Mutating a minibinder against a UPF0033 domain

A phenylalanine projecting from a helix was the most distinctive residue of the binding site on this target, a UPF0033 domain-containing protein from Gammaproteobacteria. Around it lay further hydrophobic side chains and several polar ones. All structures and effects on binding described here were computed, and none was measured in a laboratory.

Target sequence: MQELNFMGMKCPKPLYELQKFLKNNSQCSTFKVFCDDKNAIGDFKSFEDFGVIKINSTNKKDNVIIFEITRAQQNV

Starting binder, 71 residues: SNLEGMSARTMRRIMKKQIRKYKRMLRRQGRPLPKFLSQHQRMLRENPDMDEEDMRKQLMRLLIFIDAFMN

Structure prediction before any mutation:
């Protein structure tokens, strides 16, 4: 499973990098994201609400937030 | 567009224009309006004195959400 390191990034940079990854890696369906900015939780939730991603899990340990994310498929 | 060097007033104007543009476009298409449009609109109304750094963050968030929702 591919892993994305967004540690040290402040909002909205994790959102931008997530969108960039999704655009450039269409073959990758499930991946992990590591953040330490709590604002990423709300931002990624907005992407889920839009149907861009599915957040499979959110785990917090110390100052690290670990998301497991699946790319959502849009209807044709 | 490049946001560096842009004033808070200019970014606020851009945000208002973008929200209005996309609300109109989605209504014309019969599509539901996503929450982030009204949330940003409320944020602008409730924060008239937001500084450049905070305004830049919010404008970037809006543009990212628009791109993700529209593309």
């Amino acid at each position: 499973m591919q892993e994305l390191n967004f540690m040290g990034m402040k909002c909205p940079k994790p959102l931008y990098e997530l969108q960039k990854f999704l655009k450039n890696n269409s073959q990758c369906s499930t991946f992990k994201v590591f953040c330490d900015d709590k604002n990423a939780i709300g931002d990624f939730k907005s992407f889920e609400d839009f149907g861009v991603i599915k957040i499979n899990s959110t785990n917090k340990k110390d100052n690290v937030i670990i998301f497991e994310i699946t790319r959502a498929q849009q209807n044709v | 567009s490049n946001l560096e060097g842009m004033s808070a007033r200019t970014m606020r104007r851009i945000m208002k224009k973008q929200i209005r543009k996309y609300k109109r476009m989605l209504r014309r298409q019969g599509r539901p309006l996503p929450k982030f449009l009204s949330q940003h609109q409320r944020m602008l109304r409730e924060n008239p004195d937001m500084d450049e750094e905070d305004m830049r963050k919010q404008l970037m968030r809006l543009l990212i959400f628009i791109d993700a929702f529209m593309n």

That phenylalanine, the target's F50, formed a hydrophobic surface with P12, L15, Y16 and F47, bordered by Q19, K23, D43 and S46. The binder laid its third helix across this surface and reached F50 from its second helix too. Each mutant was compared with the parent, meaning the best design up to that point. All mutations were in the binder.

The first mutant, I64Y, replaced a third-helix isoleucine that rested against the target's L15, Y16 and F47. The predicted effect on binding, judged against the parent, was a large reduction. No reliable complex emerged, so the new contacts could not be read. A tyrosine ring was probably too long for a space that suited the compact, branched isoleucine. The mutation was dropped.

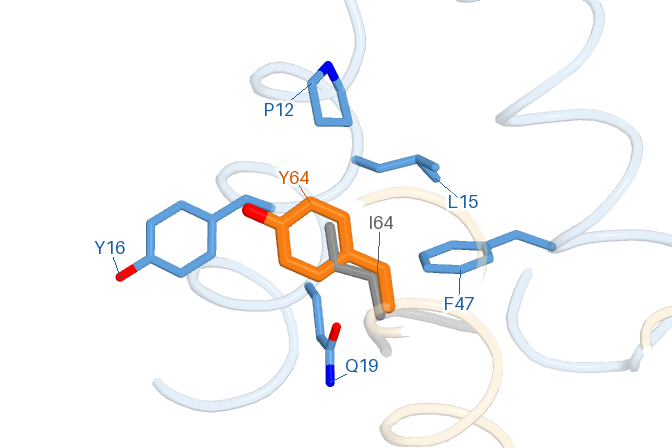
I64Y beside the target's P12, L15, Y16, Q19 and F47, with the old side chain gray, the new one orange and target residues blue. Here and below, any dashes link polar atoms that lie close in one sampled model; a bond that most other predictions lack is treated as absent in the text.

D67Q changed a third-helix aspartate that hydrogen-bonded to the target's Q19 and formed a salt bridge with K23. It left the predicted hold on the target about as it was. The glutamine only grazed Q19, and the salt bridge was gone. Those polar bonds may have been worth little overall, as is common where water competes for the same groups. The parent kept D67.

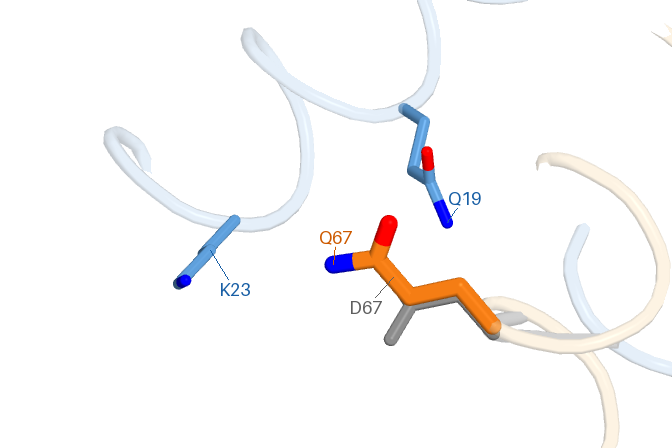
D67Q with the target's Q19 and K23.

R61F removed a third-helix arginine that lay against the target's P12 and paired with the charge of D43. Were it adopted, the model indicated, the target would be held more weakly. The mutant could not be placed with confidence. Phenylalanine offers nothing polar to a carboxylate, so it may have left D43 without a partner. R61F was set aside.

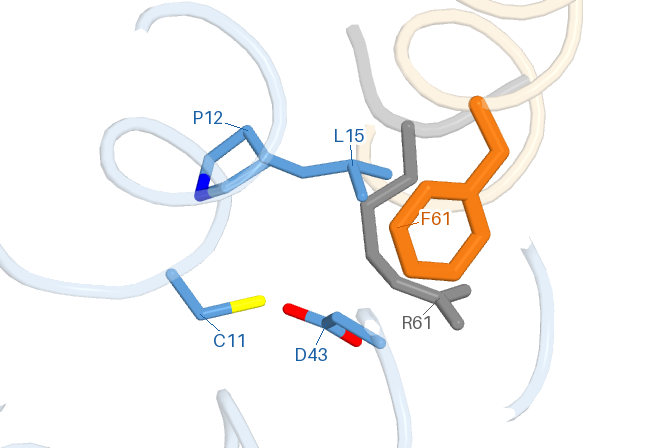
R61F near the target's C11, P12, L15 and D43.

The next mutant combined R61Y, at that same arginine, with L37F, at a second-helix leucine that had no consistent target contact. With both in the binder, predicted affinity rose. Y61 lay against the target's P12, L15 and D43 and hydrogen-bonded to D43, while the binder's D67 added packing against K23. F37 made no lasting contact. Tyrosine plausibly supplied both a ring for the hydrophobic surface and the polar group that phenylalanine lacked, although the two mutations could not be credited separately. This mutant became the parent.

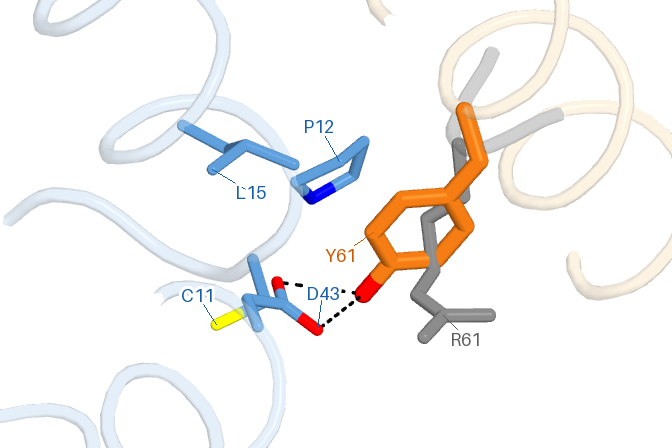
R61Y near the target's C11, P12, L15 and D43.

F36Y added a hydroxyl to a second-helix ring that leaned on the target's F50. In predicted binding, the advantage went to the mutant over the parent. Y36 still leaned on F50 and found no new partner, so the contacts did not explain the gain. F36Y was carried forward.

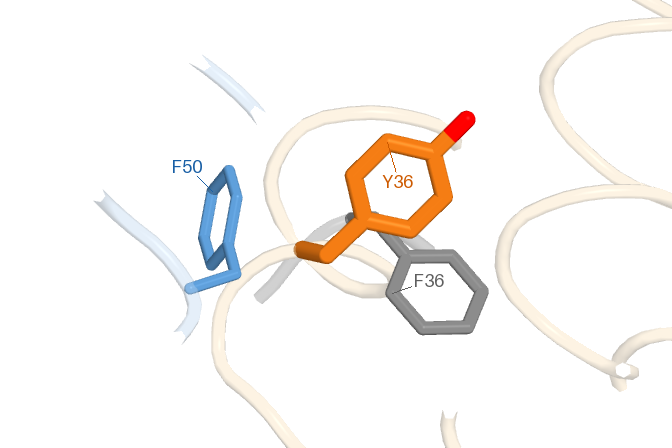
F36Y with the target's F50.

F69Y made the same substitution near the end of the third helix, where the phenylalanine also touched the target's F50. When it was tried, modelled binding dropped steeply, and no trustworthy arrangement of the chains remained. Perhaps the hydroxyl had no room here, or was shut away from water. Positions touching the same target residue need not accept the same chemistry. F69 stayed.

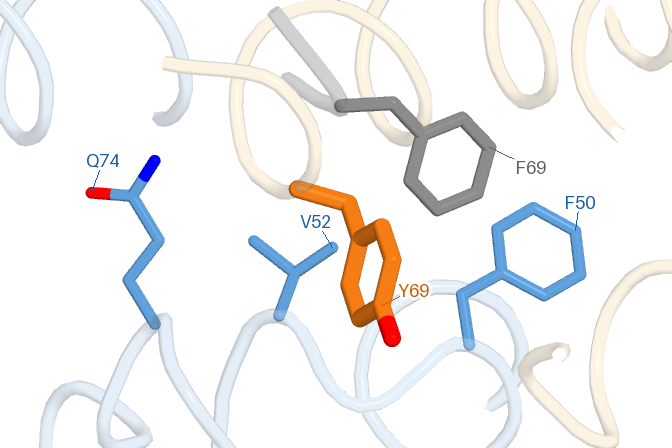
F69Y near the target's F50, V52 and Q74.

L26A shortened a first-helix leucine that had no regular contact with the target. Its computed effect on binding, relative to the parent, was an improvement. A26 also stayed clear of the target, but contacts shifted elsewhere. The binder's P34 and F37 now met the target's F50, its F65 gained contact with L15, and its A68 lost contact with V52. The smaller side chain may have let the helices settle differently, an indirect way to reshape an interface. This mutant became the parent.

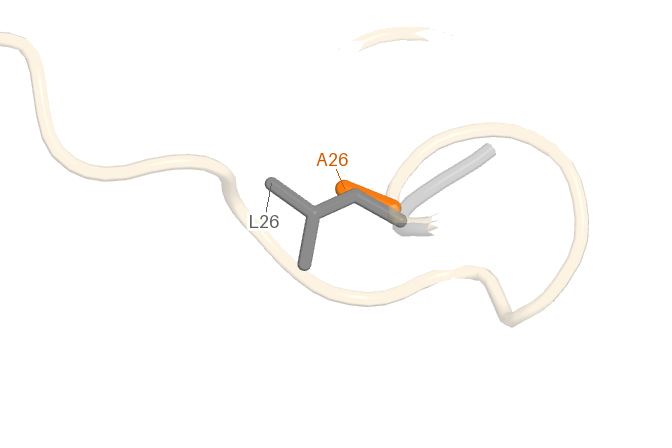
L26A, with the old binder laid onto the new pose and no target residue near enough to draw.

M25I and F65H were then made together. M25, in the first helix, had no stable target contact, whereas F65, in the third, nestled among the target's L15, S46, F47 and F50. The pair left the predicted hold far looser than the parent's, with no dependable bound structure. A smaller, more polar histidine would be a poor match for that mostly hydrophobic hollow, though M25I could have contributed. Neither was kept.

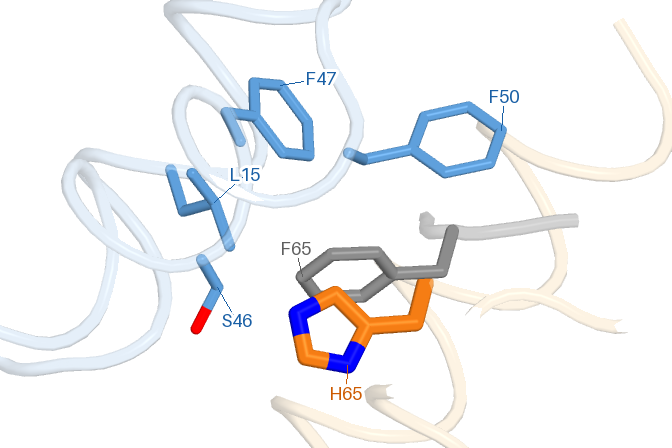
F65H among the target's L15, S46, F47 and F50.

Another mutant paired F65H with Q29E, at a first-helix glutamine without sustained target contact. If these were adopted, the target was expected to be held far more weakly. The position of the binder was again uncertain. Two large losses sharing F65H pointed toward the histidine as the cause, although it was never tested alone. The parent was unchanged.

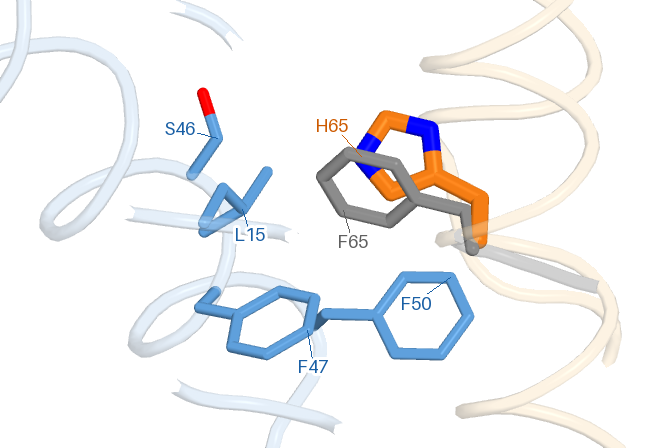
F65H, laid onto the earlier design's pose, with the target's L15, S46, F47 and F50.

Q41E put a negative charge on a second-helix position that did not regularly touch the target. With it in the binder, predicted affinity held about level. The glutamate found no steady partner either, which probably explained why the charge mattered so little. It was not taken up.

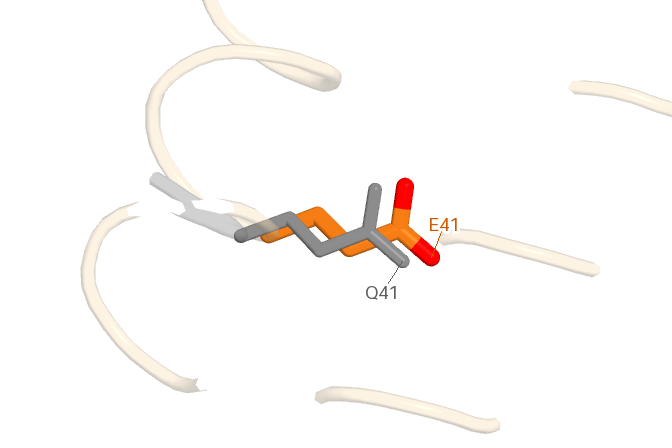
Q41E, with no target residue close enough to draw.

F37L and A68S came as a pair. The binder's F37 by then touched the target's F50, and A68, in the third helix, sat against F47 and F50. The predicted comparison favored the parent by a wide margin, and the mutant gave no credible complex. Leucine may have surrendered aromatic packing, serine may have pressed a hydroxyl against the rings, or both. The pair was discarded.

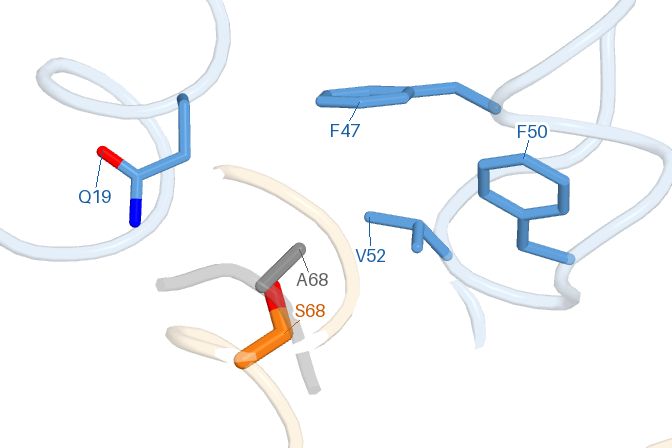
A68S near the target's Q19, F47, F50 and V52.

A68D changed only that alanine beside the target's F47 and F50. On trying it, the model showed a sharp fall in binding and could not seat the binder reliably. Aspartate is larger than alanine and costly to pull out of water, and two phenylalanine rings would offer its charge little compensation. A68 was retained.

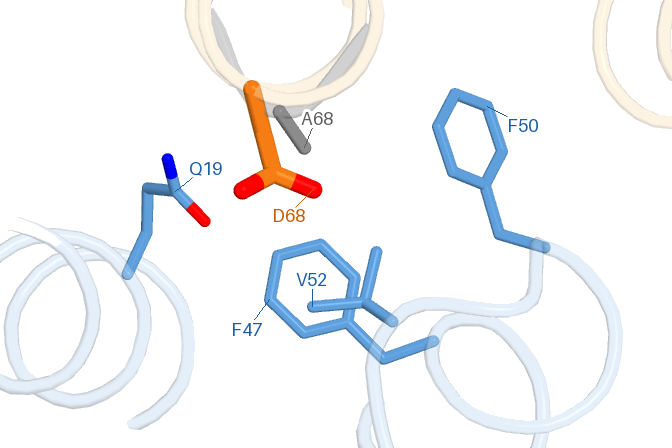
A68D, laid onto the earlier design's pose, with the target's Q19, F47, F50 and V52.

I64Y was next made in the current parent, whose isoleucine still contacted the target's L15, Y16 and F47. The predicted effect on binding was a large reduction, once more without a well-defined complex. The intervening mutations had apparently opened no room for tyrosine, and I64 remained.

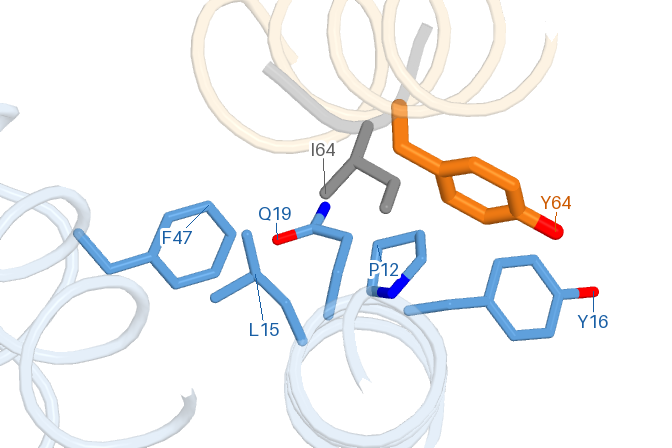
I64Y, laid onto the earlier design's pose, with the target's P12, L15, Y16, Q19 and F47.

D67V with A68V altered both the aspartate that engaged the target's Q19 and K23 and the alanine against F47 and F50. Together they left the modelled grip much looser, and no convincing placement was found. Since D67Q had been tolerated, the lost salt bridge seemed an unlikely full explanation. Valine may have crowded position 68, and neighboring beta-branched residues can also strain a helix. The causes could not be separated, and neither mutation was kept.

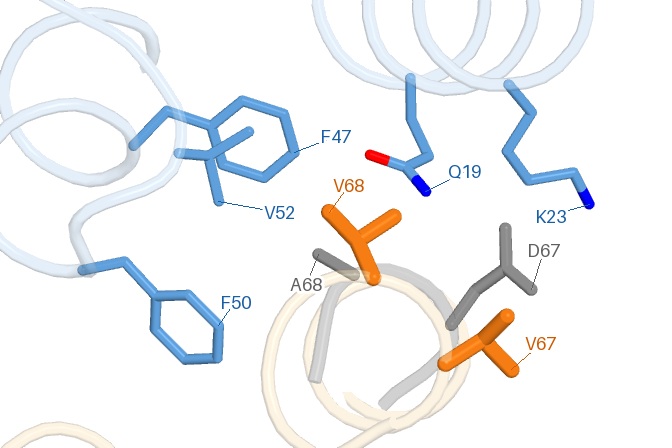
D67V and A68V, laid onto the earlier design's pose, with the target's Q19, K23, F47, F50 and V52.

D54S removed a charge from the third helix at a position with no persistent target contact. Were it adopted, the target would be held about equally tightly, according to the prediction. The serine likewise stayed out of the interface, so there was presumably little to gain or lose. The parent kept D54.

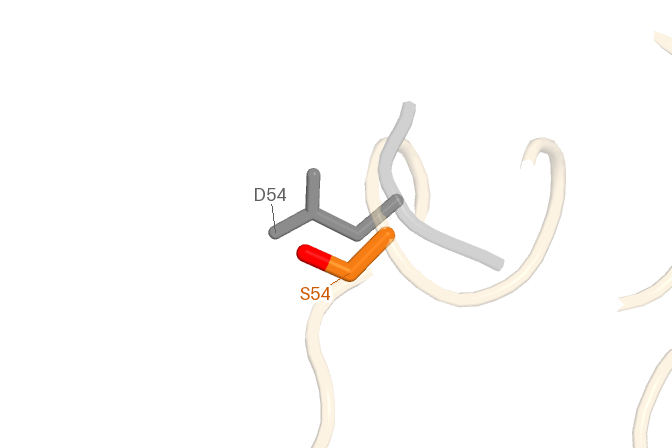
D54S, with no target residue within drawing range.

Y36E and M60K replaced the second-helix tyrosine on the target's F50 and a third-helix methionine on its P12. With both in the binder, computed affinity fell greatly, and the bound arrangement became uncertain. Each mutation put a charge where a side chain had covered a nonpolar ring, so either could have been responsible. Both were dropped.

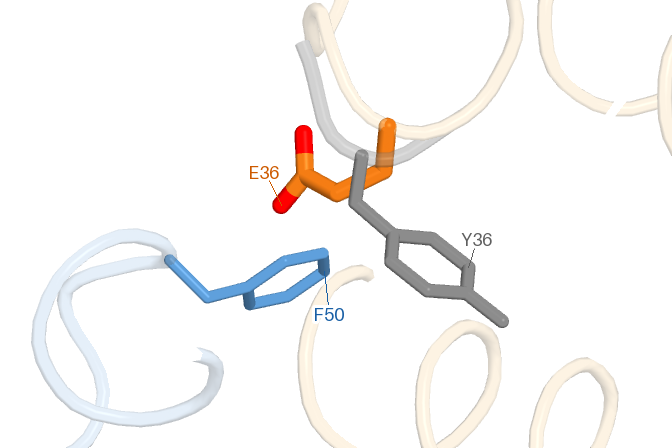
Y36E, laid onto the earlier design's pose, with the target's F50.

The best design overall carried L26A, F36Y, L37F and R61Y. It was predicted to bind far better than the starting binder, through a confidently modelled interface.

Final binder: SNLEGMSARTMRRIMKKQIRKYKRMARRQGRPLPKYFSQHQRMLRENPDMDEEDMRKQLMYLLIFIDAFMN

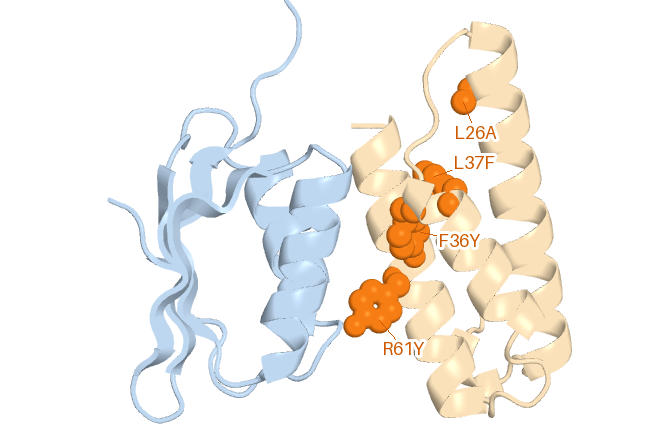
The whole final complex, with the target pale blue, the binder pale orange and side chains that differ from the start as orange spheres.

For this target, the predictions favored closely fitted hydrophobic packing. The target's F50 was surrounded by the binder's P34, Y36, F37, F65, A68 and F69, with tyrosine preferred at 36 and phenylalanine at 69. Along the third helix, the favored pattern was a compact aliphatic residue at 64 against L15, Y16 and F47, a nonpolar ring at 65, and a small alanine at 68. At the target's P12, the best design used methionine at 60 and tyrosine at 61, whose hydroxyl could also satisfy D43. D67 and N71 met the target's polar edge around K23, where the salt bridge appeared dispensable. Away from the interface, alanine was favored over leucine at 26.

The predictions argued against tyrosine at 64 or 69, phenylalanine at 61 and aspartate at 68. Less certainly, because these changes came in pairs, they also disfavored histidine at 65, serine or valine at 68, valine at 67, a return to leucine at 37, and charges at 36 or 60.